The target was coenzyme PQQ synthesis protein D (PqqD) from Actinomycetes.

Target sequence: MILALADGVSFRQTNTGLVMLFNRVSGIMYELNETAAEIAKIVADGATRLDELVDRMCVAFDGDSALIGEDTRRFVSDFIKLGIVTAREGED

Starting nanobody sequence: EVKLVESGGGLVQPGGSLRLSCAASGSILIFWAIGWYRQTPGKQRDLVADILVNGILRYGDSVKGRFTISRDNTKNTVYLQMNSLKPEDTAVYYCYGLDFDDREYWGQGTQVTVSS

This is the structural model for those sequences.
Amino acid sequence: MILALADGVSFRQTNTGLVMLFNRVSGIMYELNETAAEIAKIVADGATRLDELVDRMCVAFDGDSALIGEDTRRFVSDFIKLGIVTAREGED
Amino acid sequence: EVKLVESGGGLVQPGGSLRLSCAASGSILIFWAIGWYRQTPGKQRDLVADILVNGILRYGDSVKGRFTISRDNTKNTVYLQMNSLKPEDTAVYYCYGLDFDDREYWGQGTQVTVSS
């Protein structure tokens, strides 16, 4: 599963660390918590495999890797449902 | 079954503030999204702000930085703090919830009027 930001979604980060996504099609801004912000940051940087994303989240956060992985997959699922992340099978 | 009841609307001068409340008759944890839409005559209802079950906040871009959404889980209540109000914020504001079966719940609405 390869993840990318949906067309029309922009990533913004302030110098104080606040992370926002803006969907230009819907006119909706998303204010992200710390976990969601890291996920969005990684995916915004380029098309990202889900297993690679989970590995990078485990590096970025202290704690149980299984719990971090579960939270990461939950946030990804929600981002897909909201239409701010797209997923496709395979690799480019 | 769960009912949403808005309060706190009214008439306010430009630059003023209002705080809207949405009281749920049951647990708000049945909603994966709960918050506020608004509607002006002749237009569709537009998202103002909501809170997702995972803690992500959504805002319409015209209200970001001026409006703040929050909730109190012990009271099953969602709040909308509206600051720096403008005449274009004049609308009927609806409390809105979307449950995990994608059923929509709407309050009856509260009028907010921003006028000199």
């Amino acid at each position: 599963m390869i993840l990318a930001l949906a067309d029309g979604v922009s990533f913004r980060q302030t110098n104080t660390g606040l992370v926002m996504l803006f969907n230009r099609v819907s006119g909706i801004m998303y204010e992200l918590n710390e976990t969601a912000a890291e996920i969005a940051k990684i995916v915004a940087d380029g098309a990202t495999r889900l297993d690679e994303l989970v590995d990078r989240m485990c590096v970025a956060f202290d704690g149980d890797s299984a719990l971090i992985g579960e939270d990461t997959r939950r946030f990804v699922s929600d981002f897909i449902k909201l239409g701010i992340v797209t997923a496709r099978e395979g690799e480019d | 079954e769960v009912k949403l009841v808005e309060s706190g609307g009214g008439l306010v001068q430009p630059g003023g503030s209002l705080r809207l409340s949405c009281a749920a008759s049951g647990s708000i944890l049945i909603f994966w999204a709960i918050g506020w839409y608004r509607q002006t005559p002749g237009k569709q209802r537009d998202l103002v702000a909501d809170i997702l079950v995972n803690g992500i906040l959504r805002y319409g871009d015209s209200v970001k930085g001026r409006f703040t959404i929050s909730r109190d889980n012990t009271k099953n209540t969602v709040y909308l703090q509206m600051n720096s109000l403008k005449p274009e914020d004049t609308a009927v504001y609806y409390c809105y919830g979307l449950d995990f079966d994608d059923r929509e719940y709407w309050g009856q609405g509260t009028q907010v009027t921003v006028s000199s």

All structures and binding effects described here were predicted by computation, and none was measured experimentally.

The first variant was L57K/L98E, in the nanobody's CDR2 and CDR3 (numbered sequentially along the chain), and its predicted affinity was higher than that of the starting design. L57 had made a main-chain hydrogen bond with E31 on a target strand and rested against that residue. Lysine kept both contacts while bringing a positive charge near the glutamate. L98 had no lasting contact with the target, whereas E98 just grazed target K81. Both substitutions put an opposite charge near a charged target residue, which may explain the gain, though neither was tested alone. The pair became the baseline.

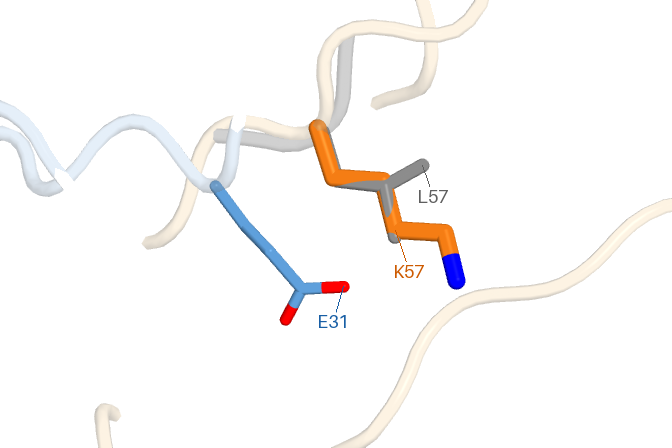
L57K beside target E31, with the old side chain in gray, the new one in orange and the target in blue. Here and below, any dashes link polar atoms that lie close in one sampled model; the text goes by what most predictions agree on, which may be fewer bonds.

With W32F in CDR1, computed binding went up. The tryptophan had lain against K81 and L82 on a target helix, and phenylalanine retained these contacts while also reaching D78. The smaller ring probably sat more snugly on the helix surface. Elsewhere, binder K64 came close to the similarly charged target R12, but this did not cancel the benefit, and F32 was carried forward.

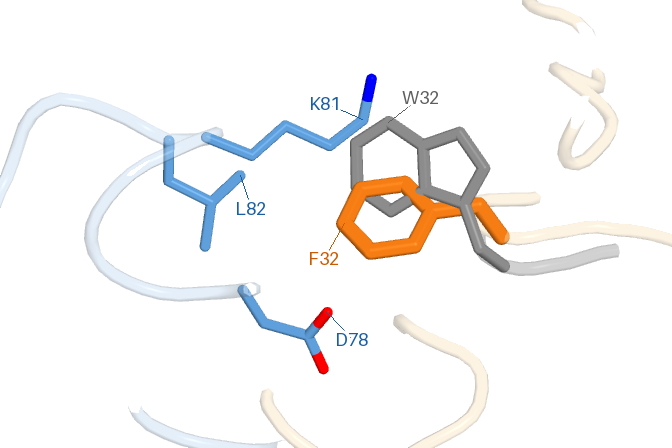
W32F with target D78, K81 and L82.

F100Y, in CDR3, left predicted affinity about the same. F100 had made no consistent contact, and the added hydroxyl allowed a hydrogen bond to target D78. An exposed hydrogen bond often does little more than replace bonds to water, which may be why this one brought no clear benefit. The baseline kept F100.

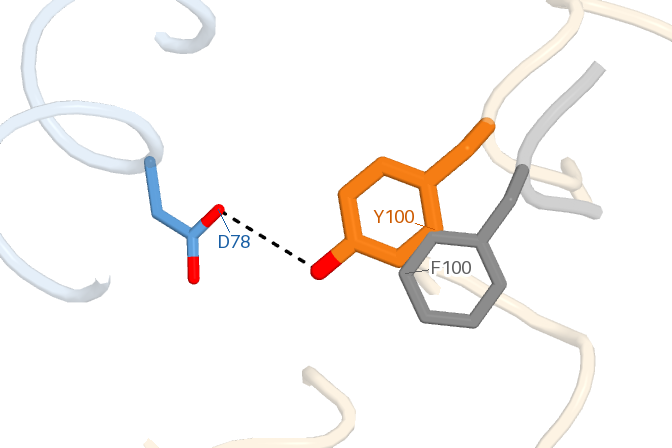
F100Y with target D78.

The substitutions F32Y/I56R, in CDR1 and CDR2, were expected to reduce affinity greatly. The complex could no longer be modelled reliably, so only the old contacts offered clues. F32 had covered target D78, K81 and L82, while I56 had nestled among target Y30, L32, A36, F75 and F79. That largely nonpolar pocket seemed a poor home for a long, charged arginine, although the tyrosine hydroxyl at position 32 could also have contributed. Neither substitution was kept.

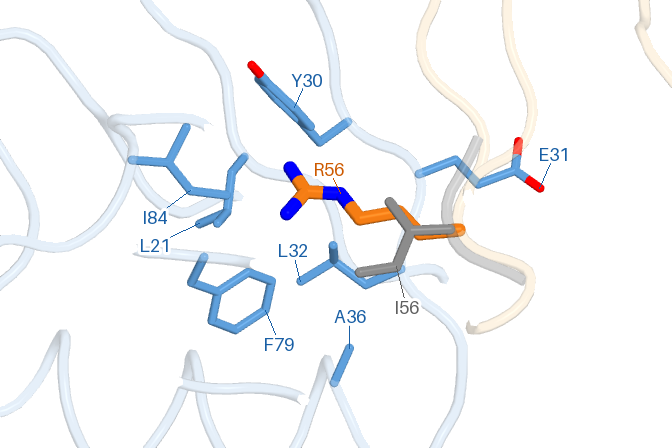
I56R laid onto the earlier design's pose, among target residues including Y30, L32, A36 and F79.

Computed binding fell steeply with G55S/R58H, both in CDR2, and the variant had no dependable placement on the target. G55 had only brushed target N33, but R58 had lain across target I28, Y30 and L82. Histidine lacks the reach of arginine and might not have spanned that surface, while serine could have crowded the loop or restricted a turn that glycine allowed. The two effects could not be separated, and the baseline stood.

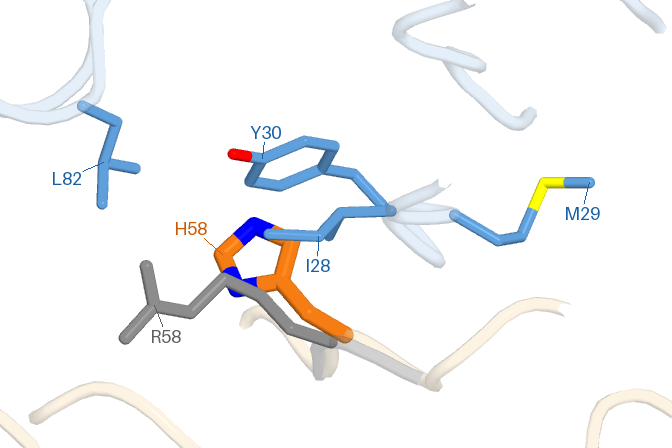
R58H laid onto the earlier design's pose, with target I28, M29, Y30 and L82.

For K57N in CDR2, predicted affinity was much lower. The main-chain hydrogen bond with target E31 survived, but asparagine exchanged the lysine's packing against that residue for a further hydrogen bond. Binder D61 also picked up a contact with target F22. Leucine and lysine had both offered E31 an aliphatic surface, so losing it, along with the positive charge, may have mattered. These modest changes did not fully explain so large a drop. K57 stayed.

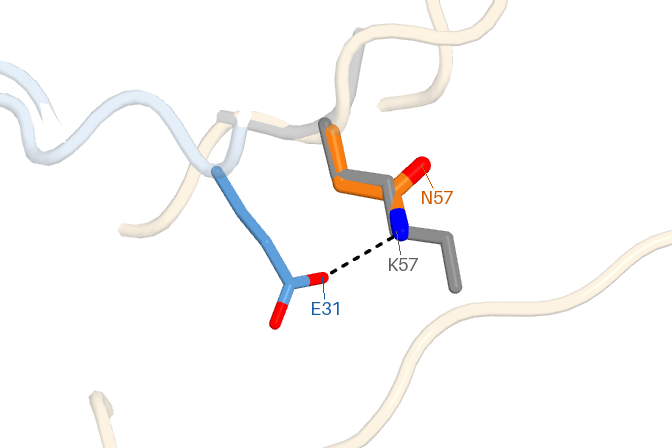
K57N with target E31.

The single CDR2 substitution R58N sent computed binding sharply down and was discarded. No credible complex emerged to show where the asparagine would sit. Arginine had contacted target I28, Y30 and L82, none of them acidic, which suggested that its value lay in its long aliphatic stem and flat guanidinium group. A short polar amide would cover little of that patch.

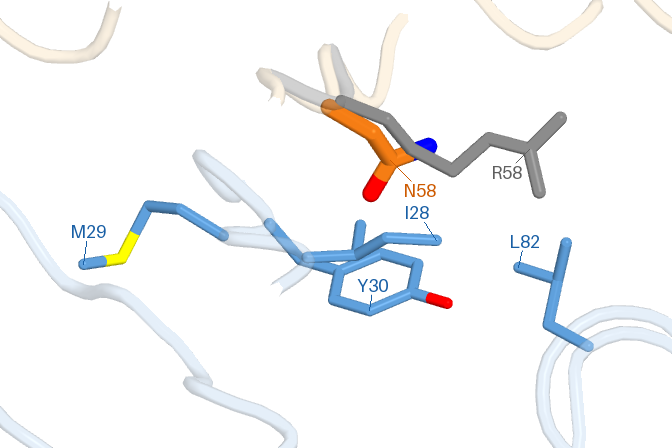
R58N superimposed on the earlier design's pose, with target I28, M29, Y30 and L82.

N54F/Y59M changed two CDR2 positions and gave a far lower predicted affinity. In the baseline, N54 had made a backbone hydrogen bond to target N33, touched F75 and hydrogen-bonded to D78, while Y59 had paired its main chain with that of target M29. The variant's binding geometry was too uncertain to read new contacts from it. A bulky ring at 54 might have crowded the target helix, and methionine might have supported the strand pairing less well, but this variant could not distinguish the two. It was set aside.

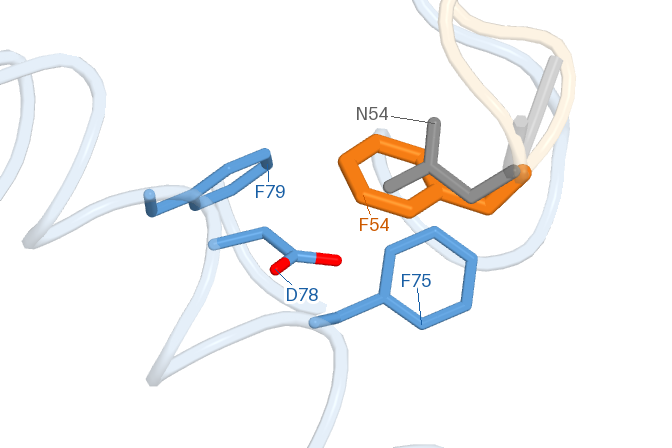
N54F with target F75, D78 and F79.

Computed binding was essentially unchanged by D102E in CDR3. Aspartate and glutamate each formed a salt bridge with target K81, whose flexible side chain presumably accommodated the extra methylene. D102 remained in the baseline.

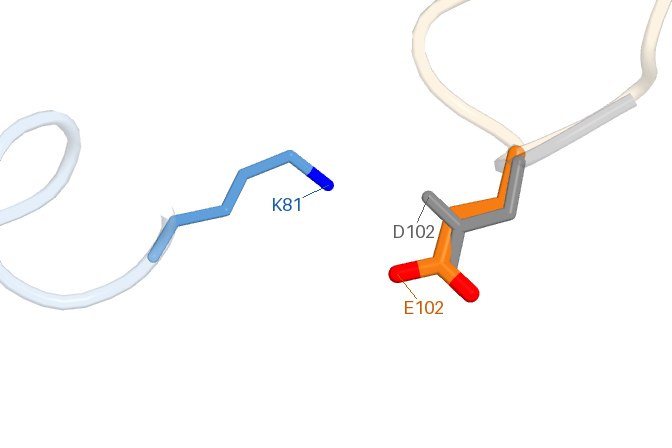
D102E with target K81.

L52T, in CDR2, was expected to enhance affinity. Threonine touched target L82 just as leucine had, and the differences appeared around it. Binder N54 now packed against target D78, binder I56 reached target L82, and binder K64 no longer sat close to target R12. The shorter side chain may have let the loop settle nearer the helix, improving the fit of its neighbours. This variant became the baseline.

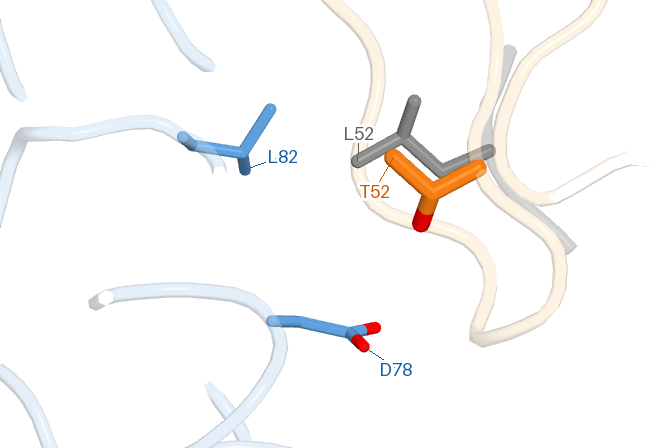
L52T with target D78 and L82.

Predicted affinity was far lower for R58E in CDR2, which was not retained. Where arginine had stretched over target I28, Y30 and L82, glutamate gave no trustworthy bound structure. The substitution both shortened the side chain and reversed its charge. Since neutral asparagine had also fared very badly, charge reversal was not needed to explain the result, and lost packing was a plausible common cause.

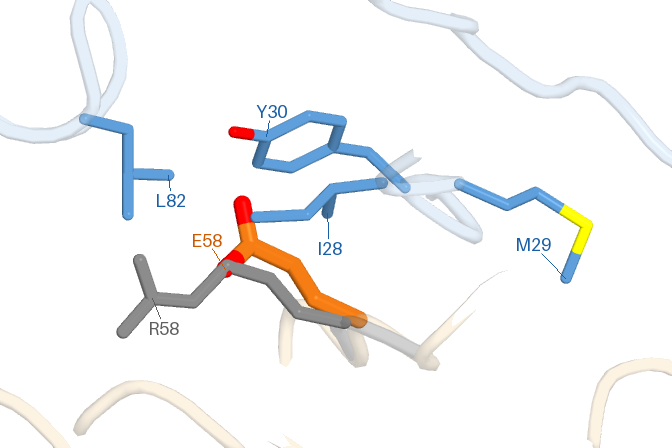
R58E laid onto the earlier design's pose, with target I28, M29, Y30 and L82.

When F32V/K57R altered CDR1 and CDR2 together, computed binding dropped a long way. The nanobody could not be positioned with any certainty, leaving the fate of the old contacts unknown. Valine would probably have covered less of target D78, K81 and L82 than the phenyl ring had. Arginine preserved the positive charge next to target E31 and looked the milder change, but its larger head group was never tested alone. The baseline was unchanged.

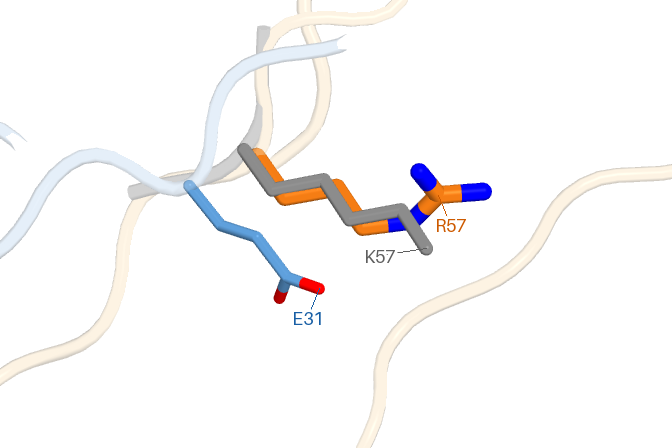
K57R with target E31.

I56D in CDR2 was expected to reduce affinity severely. The isoleucine had been surrounded by target L32, A36, F75, F79 and L82, and with aspartate there was no convincing model of the complex. Burying a carboxylate among those side chains would strip away its water without offering a compensating charge. The same reasoning fitted the earlier variant containing I56R, and this time no second substitution clouded the result. I56 was retained.

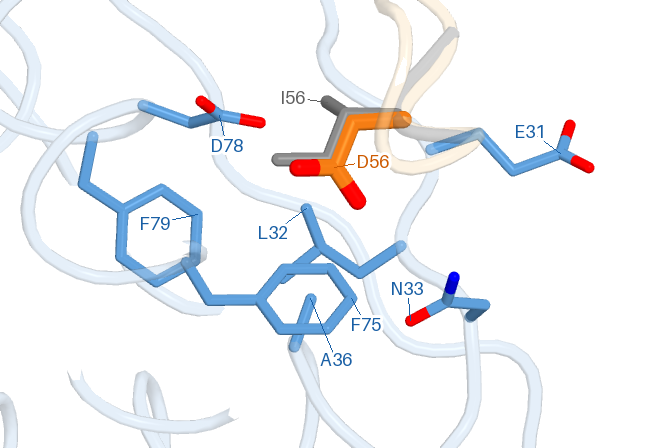
I56D superimposed on the earlier design's pose, among target residues including L32, A36, F75 and F79.

With Y59M alone in CDR2, predicted affinity was lower. Methionine preserved the main-chain hydrogen bond with target M29, but it leaned on target E31, whereas tyrosine had leaned on M29. Binder K57 lost its packing against E31, and binder I56 lost contact with target L32. The aromatic ring therefore seemed to help keep the neighbouring residues seated, and it stayed. The loss was smaller than with N54F/Y59M, hinting that F54 had added harm there, although the baselines differed.

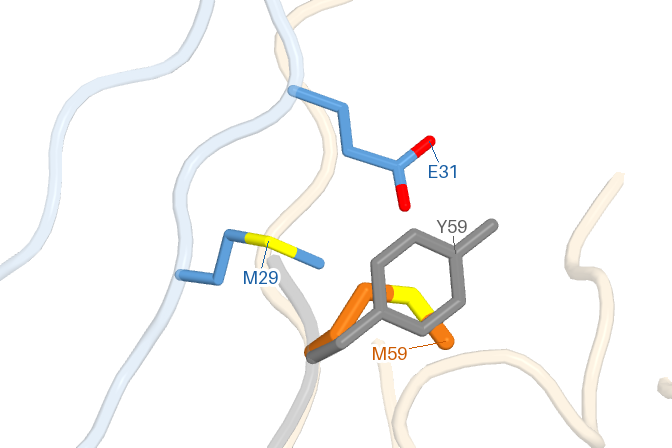
Y59M with target M29 and E31.

The CDR2 pair G55Y/R58F took computed binding far below the baseline and was dropped. G55 had been in glancing contact with target E31 and N33, and R58 had covered I28, Y30 and L82, but no well-defined arrangement was found for their replacements. Phenylalanine might seem suited to that nonpolar patch, yet it lacks arginine's length and flexibility. Tyrosine in place of a loop glycine could equally have caused the loss, so the effect of an aromatic residue at 58 remained unresolved.

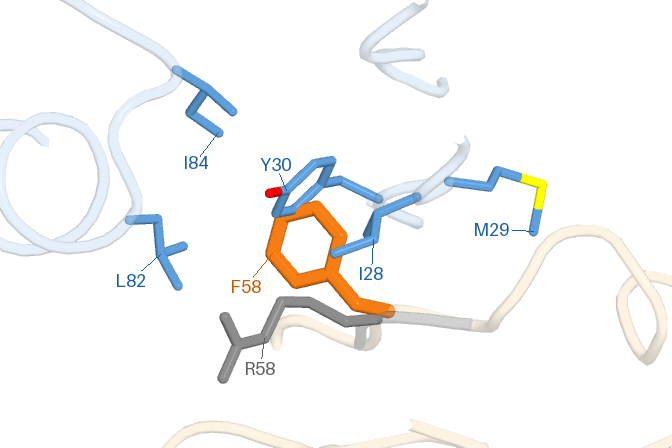
R58F laid onto the earlier design's pose, with target I28, M29, Y30, L82 and I84.

N54G in CDR2 gave a higher predicted affinity. Glycine kept the backbone hydrogen bond to target N33 while giving up the asparagine's packing against F75 and D78 and its hydrogen bond to D78. The contacts alone did not explain the improvement. Glycine may have relieved strain in the turn or crowding against the helix, and the latter would also fit the poor showing of the variant with phenylalanine here. G54 entered the baseline.

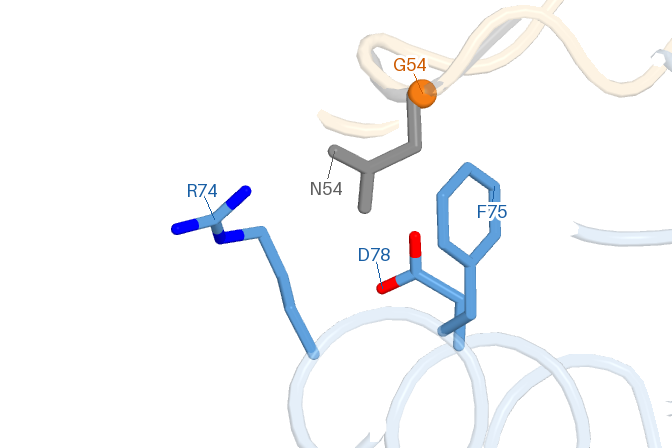
N54G with target R74, F75 and D78.

I30D in CDR1 made no appreciable difference to computed binding. Neither residue engaged the target in a sustained way, which probably explains why a swap so damaging at position 56 was tolerated here. The baseline kept I30.

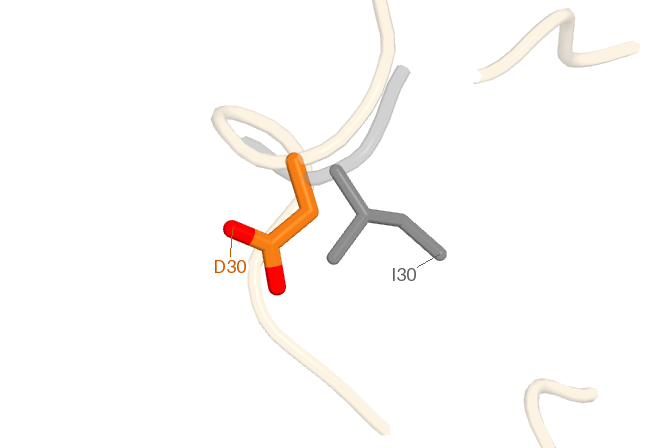
I30D, with no target residue close enough to be drawn.

F32P, in CDR1, was expected to reduce affinity by a wide margin. The phenyl ring had rested on target D78, K81 and L82, and the proline variant yielded no reliable binding mode. Proline removed that broad surface and may also have distorted the loop backbone. Together with the variant containing F32V, this suggested a need for an aromatic ring at this position, and F32 was kept.

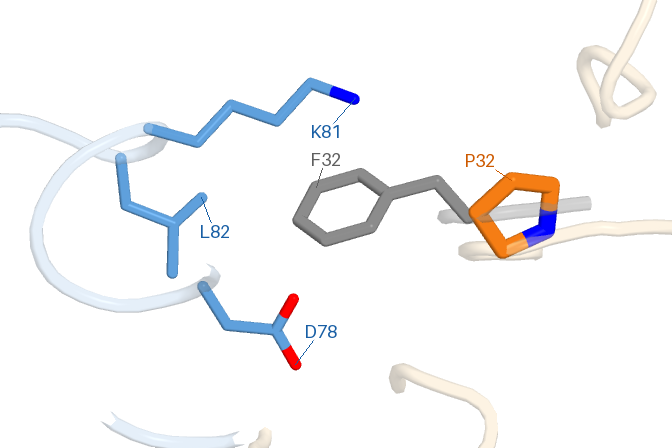
F32P with target D78, K81 and L82.

The best design overall was W32F/L52T/N54G/L57K/L98E, with a predicted affinity far higher than that of the starting nanobody. Its interface was modelled with confidence and included salt bridges from binder K57 to target E31 and from binder E98 and D102 to target K81.

Final sequence: EVKLVESGGGLVQPGGSLRLSCAASGSILIFFAIGWYRQTPGKQRDLVADITVGGIKRYGDSVKGRFTISRDNTKNTVYLQMNSLKPEDTAVYYCYGEDFDDREYWGQGTQVTVSS

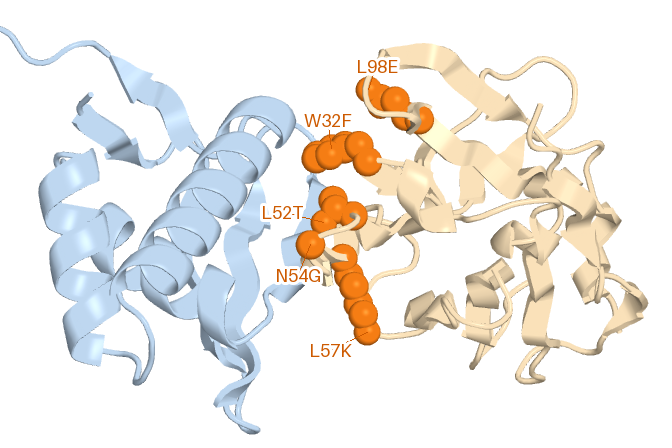
The whole final complex, with the target in pale blue, the binder in pale orange and the side chains that differ from the start as orange spheres.

Taken together, the predictions favored a binder whose CDR2 paired with the target strand, through the main chain of positions 57 and 59 against target E31 and M29, while filling the nonpolar surface beside it. That called for a hydrophobic side chain at 56, here isoleucine, in the pocket around target L32, A36, F75 and F79, and for the long arginine at 58 across target I28, Y30 and L82. Lysine suited 57, next to the target's glutamate, and tyrosine suited 59. Framework residues L47, D61 and K64 added contacts along target G27 to M29, but were never varied.

On the helix side, the predictions preferred phenylalanine to tryptophan at binder position 32, and smaller residues, threonine and glycine, at 52 and 54. Acidic CDR3 residues complemented target K81, with aspartate and glutamate serving about equally at 102. The predictions argued against charge at 56, shorter polar side chains at 57 or 58, methionine at 59 and proline at 32. They also gave no support for replacing G55, though it was only ever changed together with R58. Added side-chain hydrogen bonds brought no evident reward, and computed binding appeared to depend more on close nonpolar packing around a well-seated strand pair.